Student: The target is a DUF4232 domain-containing protein from Acidipropionibacterium acidipropionici: MISRSSTRTRHSARVVAAAGHMGYQIRFQNTSGSPCTLQGYPGVSAVGHDNGTQLGKAAYRSGEKGSRVTLIPNASAYATIFAVNIGDGGGPLGSECKVGKADGWRIYPPGETHAAYVAQKGMKACTSKSDWLQIGPVHPGS

The starting nanobody, numbered sequentially rather than by an antibody scheme, is: QVQLQESGGGLVQPGGSLRLSCAASGTSSRILVLGWYRQAPGKERELVASITISGGTFYAESVEGRFTISRDNVKNTLYLQMNSLKPEDTAMYYCRDEFRGSWGQGTQVTVSS

Predicted starting complex, target first:
């Protein structure tokens, strides 16, 4: 999170993800006392083995780049992870998707080098190099 | 909202060929995974082939070596080249956006002597 204030320190944020209708919604909440901005695409990967090992490809960035989002303290911005329904056998990707167990998401807020981990037990992932995940740009709520 | 429109179906003799097209509209975003499905009368709709935005493909065993899936990202169009057609390939063929779950209306393929 990029602060608009005179401070040089990195902005604090809360990152959560929840299953939704078309995949998962990521929420980025400004937990600092100053306004901050976000723009662009989060970095998103499935992780597994309870040790942060990346499984498969990072999410493909898609959708029109959104406007800059300004967050006052406690405000949130959102982004959507879209995932192909791979089932036990890869779904529409068939054997090109080697399905494995994941334990959650590694998420980089747009433009940041520190990742957040978001647990998601029971999650499956393509562990091969198939295009199965897509990440949209950050946007205001709704 | 993605709108999908199939075309190119028809009546063909065994051993013949057809090329199906599926035009996608209603979005400027590229579709990560597109698929062709088919449904014969009294049967469940089945996956025939899929293609990802990076060009990775999957084929059902029943069509591998005879069918070729491709896509043109500039025209936002999905294709299925069907060669060496057999009577068991007779079905309504549908394209699908594998993220949004959108279906086209279908195009009929009939393989009969």
């Amino acid at each position: 999170m990029i602060s608009r204030s005179s401070t040089r320190t990195r902005h604090s944020a809360r990152v959560v993800a929840a299953a939704g209708h078309m995949g998962y919604q990521i929420r980025f909440q400004n937990t600092s006392g100053s306004p901050c901005t976000l723009q662009g695409y989060p970095g998103v990967s499935a992780v597994g083995h309870d040790n942060g090992t990346q499984l498969g490809k990072a999410a493909y960035r898609s959708g029109e780049k959104g406007s800059r989002v300004t967050l006052i303290p406690n405000a949130s911005a959102y982004a959507t992870i879209f995932a192909v329904n791979i089932g036990d056998g890869g779904g529409p990707l068939g054997s090109e998707c080697k399905v494995g167990k994941a334990d959650g998401w590694r998420i980089y807020p747009p433009g940041e080098t520190h990742a957040a981990y978001v647990a998601q037990k029971g999650m499956k992932a393509c562990t091969s190099k198939s295009d199965w995940l897509q990440i949209g740009p950050v946007h205001p709520g709704s | 909202q993605v709108q999908l429109q199939e075309s190119g179906g028809g009546l063909v003799q065994p051993g013949g060929s057809l090329r199906l097209s599926c035009a996608a509209s209603g979005t400027s975003s590229r579709i990560l995974v597109l698929g062709w499905y088919r449904q014969a009368p009294g049967k469940e709709r089945e996956l025939v082939a899929s293609i990802t935005i990076s060009g990775g493909t999957f084929y059902a065993e029943s069509v591998e070596g005879r069918f070729t899936i491709s896509r043109d990202n500039v025209k936002n169009t999905l294709y299925l080249q069907m060669n060496s057609l057999k009577p068991e390939d007779t079905a309504m063929y549908y394209c699908r956006d594998e993220f949004r779950g959108s279906w086209g209306q279908g195009t009929q393929v009939t393989v009969s002597s």

Where do they meet?

Tutor: The target offers strand residues Phe82, Ala83, Leu133 and Gln134, flanked by loops carrying Tyr60, Val84, Gly91 to Glu96, Asp131 and Trp132. All three binder CDRs touch this site, as does framework Leu47. Every structure and binding change here comes from computer prediction, not measurement.

Student: What do S29F and L32S in CDR1 do?

Tutor: They bring a large predicted gain, and both are kept. Binder Leu32 gives up packing against target Tyr60, Asp131, Trp132 and Leu133, and neither new residue makes steady contact. Instead, binder Ile31 now meets target Tyr60 and hydrogen-bonds through its backbone to Gln134. The loop may settle differently, but neither mutation can take sole credit.

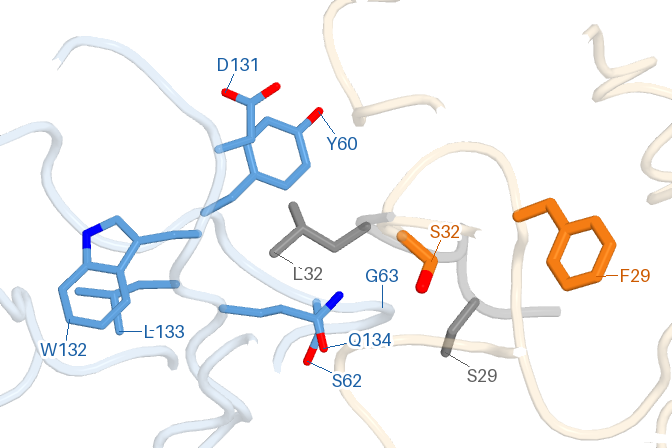
L32S and S29F near target Tyr60, Ser62 and Trp132, with old side chains gray, new ones orange and target residues blue. Dashes in these pictures mark polar contacts in a single prediction; the text counts only contacts that most of the models share.

Student: And adding R30L in CDR1 and F99V in CDR3?

Tutor: That ranks worse than the best design so far. Binder Leu30 gains a backbone hydrogen bond to target Gln134, while Ile31 loses its own. Binder Val99 keeps target Phe82 and Gln134 but loses Val84, Trp132 and Leu133, so it may be too short for this hydrophobic patch.

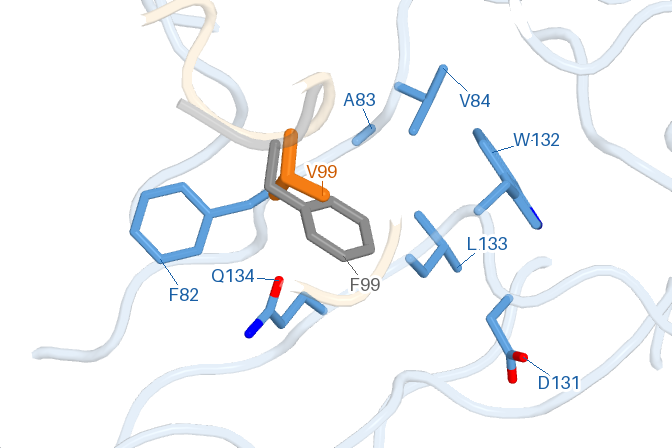
F99V beside target Phe82, Val84, Trp132 and Leu133.

Student: What about S54R in CDR2 with F99M?

Tutor: The modelled interface improves, making this the best design so far. Binder Ser54 has no steady partner by now, whereas Arg54 forms a salt bridge with target Asp131, despite the positive Lys57 nearby. Flexible Met99 trades target Val84 and Trp132 for Tyr60, and binder Ile31 swaps packing on Tyr60 for a backbone hydrogen bond. Either mutation could be responsible.

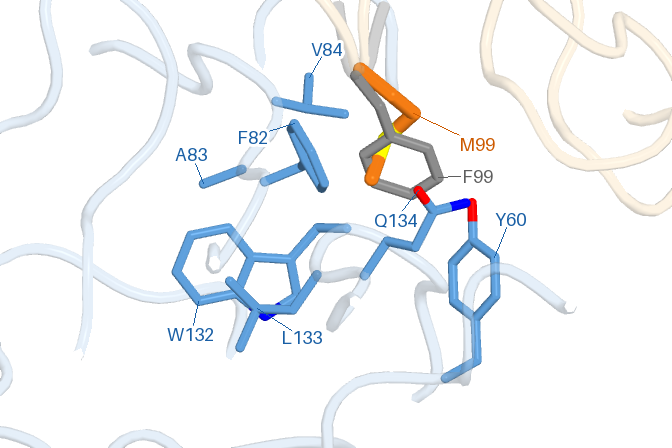
F99M among target Tyr60, Phe82, Leu133 and Gln134.

Student: How does M99F with R100L compare?

Tutor: It ranks lower, so both are dropped. Binder Phe99 touches more of the target, adding Ala83, Val84 and Trp132. Leu100, however, keeps only Arg100's contact with target Phe82 and cannot hydrogen-bond to Gln134, which may outweigh the extra packing.

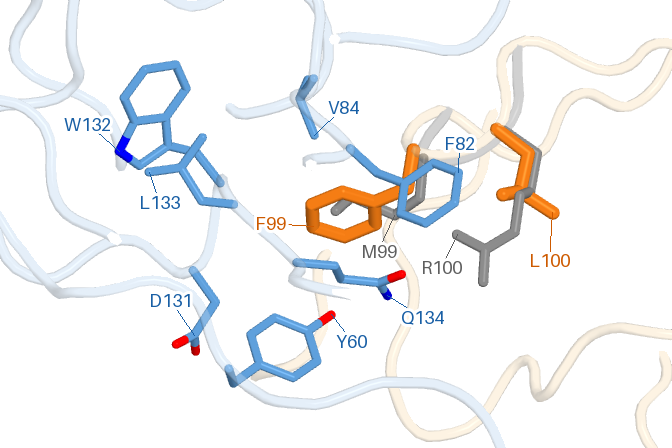
M99F and R100L near target Phe82, Trp132 and Gln134.

Student: Suppose CDR2 takes S50A and I53F?

Tutor: The predicted loss is large. Binder Ala50 still rests on target Pro92 but lacks the hydroxyl that bonds to its backbone. Phe53 adds target Gln134 to Ile53's partners, Tyr60 and Asp131, yet binder Ile31 and Met99 lose Tyr60. The missing bond or the bulkier ring could explain it.

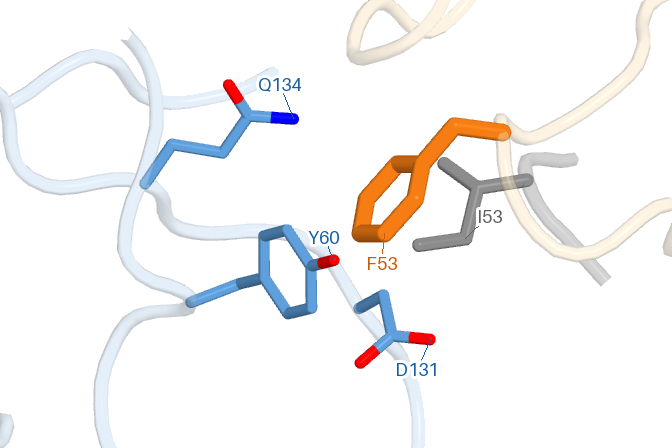
I53F beside target Tyr60, Asp131 and Gln134.

Student: And I31Y with S50M?

Tutor: That ranks far worse, with no reliable binding arrangement to inspect. Binder Ile31 ordinarily lies against target Ser62, and Ser50 against Pro92. Larger side chains may not fit, and methionine cannot replace serine's hydrogen bond.

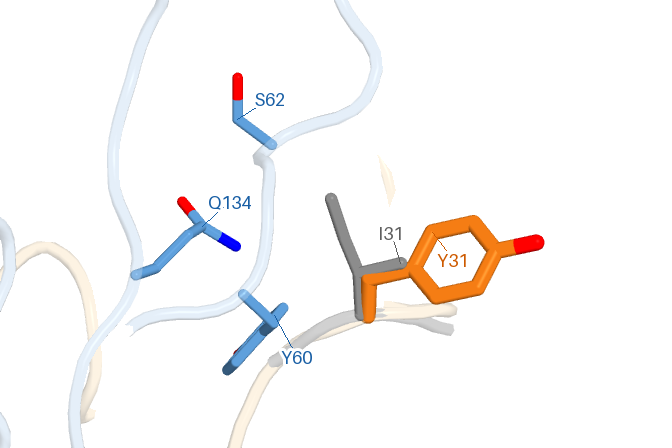
I31Y, overlaid on the earlier design's pose, near target Tyr60, Ser62 and Gln134.

Student: What happens with T52Y and E98V?

Tutor: The modelled interface deteriorates sharply, and the nanobody's placement is uncertain. In the best design so far, binder Thr52 leans on target Leu93 and Glu98 on Pro92. Both mutations could disturb the fit around that loop.

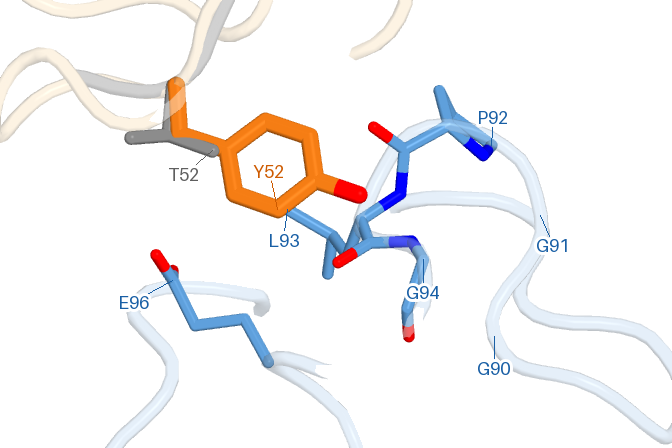
T52Y, overlaid on the earlier design's pose, by target Pro92, Leu93 and Glu96.

Student: How about F58D in CDR2 with R100L?

Tutor: Together they are predicted to be very harmful. Binder Phe58 covers target Leu93, Gly94 and Glu96, whereas Asp58 only grazes the loop and may be repelled by Glu96. Binder Leu100 again forfeits the bond to target Gln134.

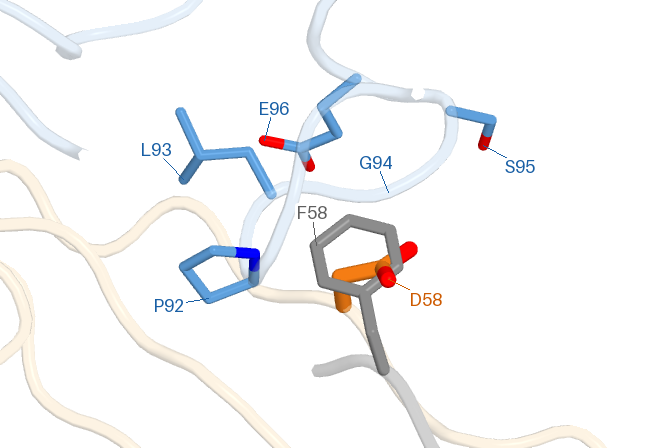
F58D beside target Leu93, Gly94 and Glu96.

Student: And R54E with F58S?

Tutor: This design ranks much lower. Binder Glu54 gains a salt bridge with target Lys57 and a bond to Asp131's backbone, but puts negative charge beside that aspartate. Binder Ser58 loses hold of the target's Leu93 loop, so the charge reversal may not be the only cause.

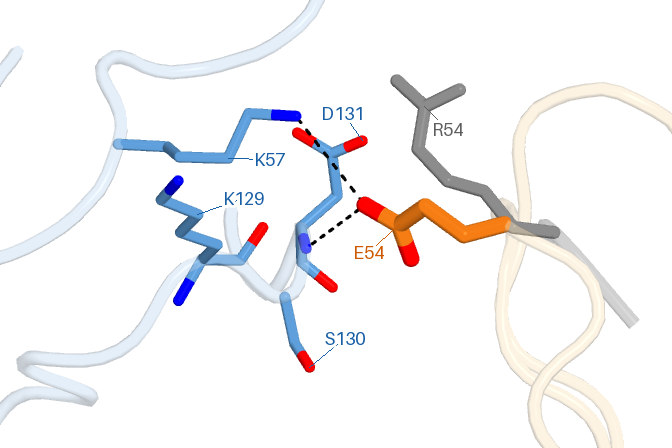
R54E near target Lys57 and Asp131.

Student: What do F58V and G101A do?

Tutor: They are predicted to be harmless, but bring no gain and are not kept. Binder Val58 merely brushes the target's Leu93 loop, and Ala101, like the glycine, hardly reaches target Met22. Apparently the ring at 58 is dispensable here.

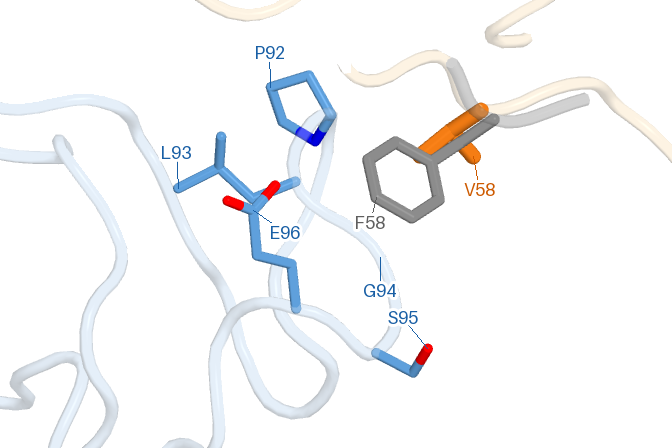
F58V beside target Pro92, Leu93 and Gly94.

Student: What about V33F in CDR1 with S50L?

Tutor: A large predicted loss follows, with no dependable pose. Binder Val33 normally nestles against target Val84 and Leu93, where a ring may be too big. Leu50 also removes the hydroxyl that bonds to target Pro92.

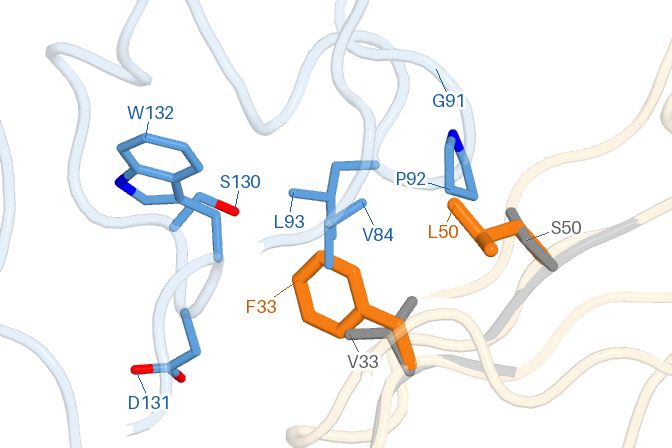
V33F and S50L, overlaid on the earlier design's pose, near target Val84, Pro92 and Leu93.

Student: And T52R with R100Y?

Tutor: The pair ranks far worse. Binder Arg52 keeps target Leu93 and adds a salt bridge with Glu96, while Tyr100 keeps Phe82 and picks up Met22 but loses Gln134. Binder Ile31 loses all its partners, suggesting the new contacts come at the price of shifting CDR1.

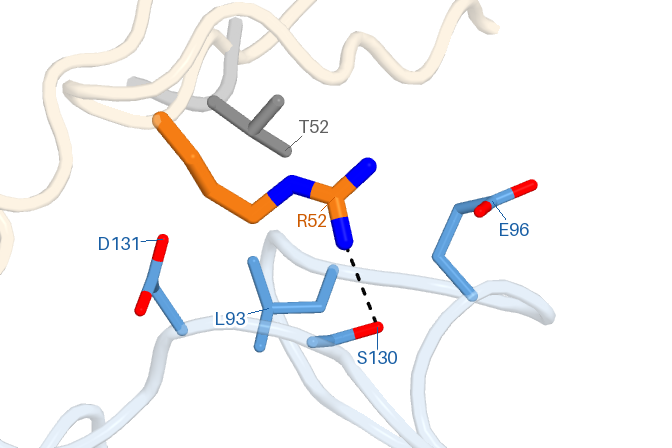
T52R among target Leu93, Glu96, Ser130 and Asp131.

Student: How do I31S and R54K fare?

Tutor: They rank lower. Binder Lys54 preserves the salt bridge with target Asp131. Ser31 keeps the backbone bond to target Gln134 but loses Tyr60 and Ser62, making it the likelier, though unproven, cause.

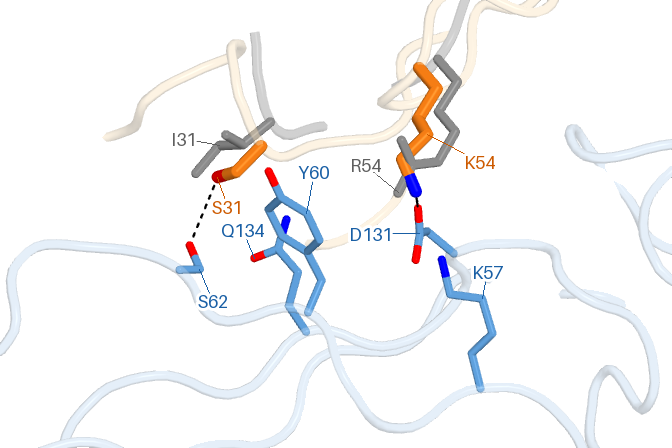
I31S and R54K near target Lys57, Tyr60, Ser62, Asp131 and Gln134.

Student: Suppose we take V33N and G56D?

Tutor: The modelled interface deteriorates greatly, leaving no trustworthy arrangement. Binder Asn33 would put a polar group against hydrophobic target Val84 and Leu93, and Asp56 in CDR2 would bring negative charge near target Glu96. Either might be the problem.

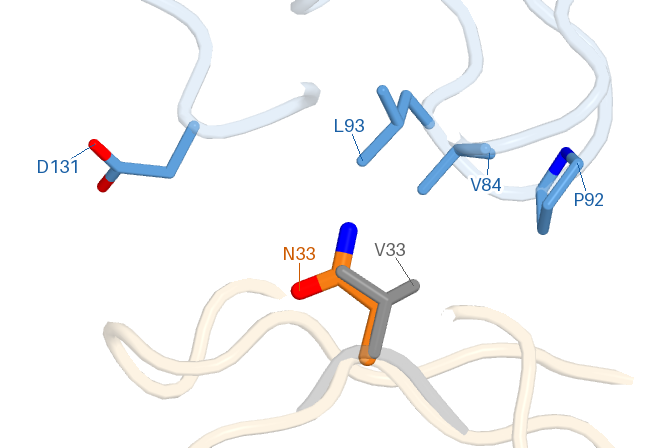
V33N, overlaid on the earlier design's pose, near target Val84 and Leu93.

Student: And F58K with R100L?

Tutor: That is a predicted loss. Binder Lys58 exchanges the ring's packing for a hydrogen bond to target Gly91's backbone, while Leu100 and Ile31 both lose Gln134. The drop is smaller than with F58D and the same R100L, so lysine seems to suit this spot better than aspartate, perhaps because of target Glu96.

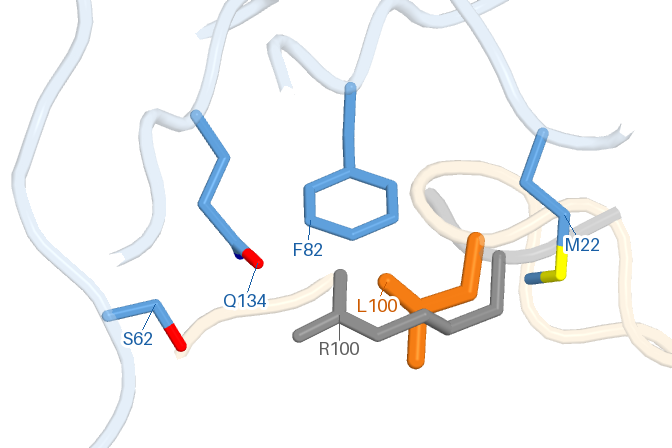
R100L near target Met22, Phe82 and Gln134.

Student: Which design is best overall?

Tutor: The one carrying S29F, L32S, S54R and F99M, which ranks far higher than the start and has a confidently predicted interface: QVQLQESGGGLVQPGGSLRLSCAASGTSFRISVLGWYRQAPGKERELVASITIRGGTFYAESVEGRFTISRDNVKNTLYLQMNSLKPEDTAMYYCRDEMRGSWGQGTQVTVSS

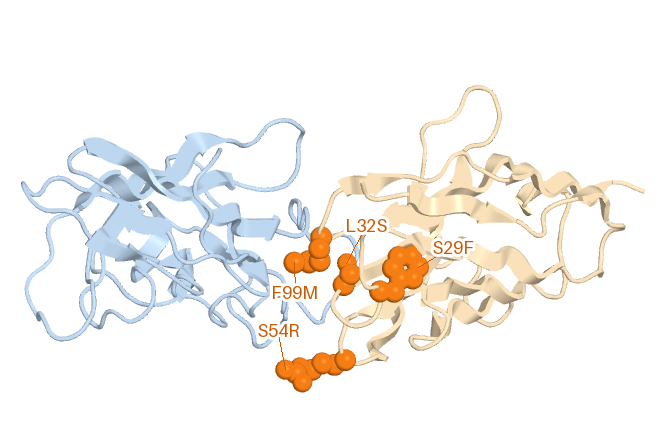
The final complex, target pale blue and binder pale orange, with side chains that differ from the start as orange spheres.

Student: So what does this target want?

Tutor: Because mutations come in pairs, each preference is an inference. The predictions favor binder Ile31 by target Tyr60, Ser62 and Gln134, a compact hydrophobic Val33 against Val84 and Leu93, and Ser50's hydroxyl at Pro92's backbone. They also favor a positive residue at binder 54 facing target Asp131, a long nonpolar one at 99 over Phe82 and Leu133, and Arg100 bonding to Gln134. Position 58 accepts phenylalanine or valine. They disfavor extra bulk at binder 31, 33, 50, 52 and 53, and acidic side chains near target Glu96 or Asp131.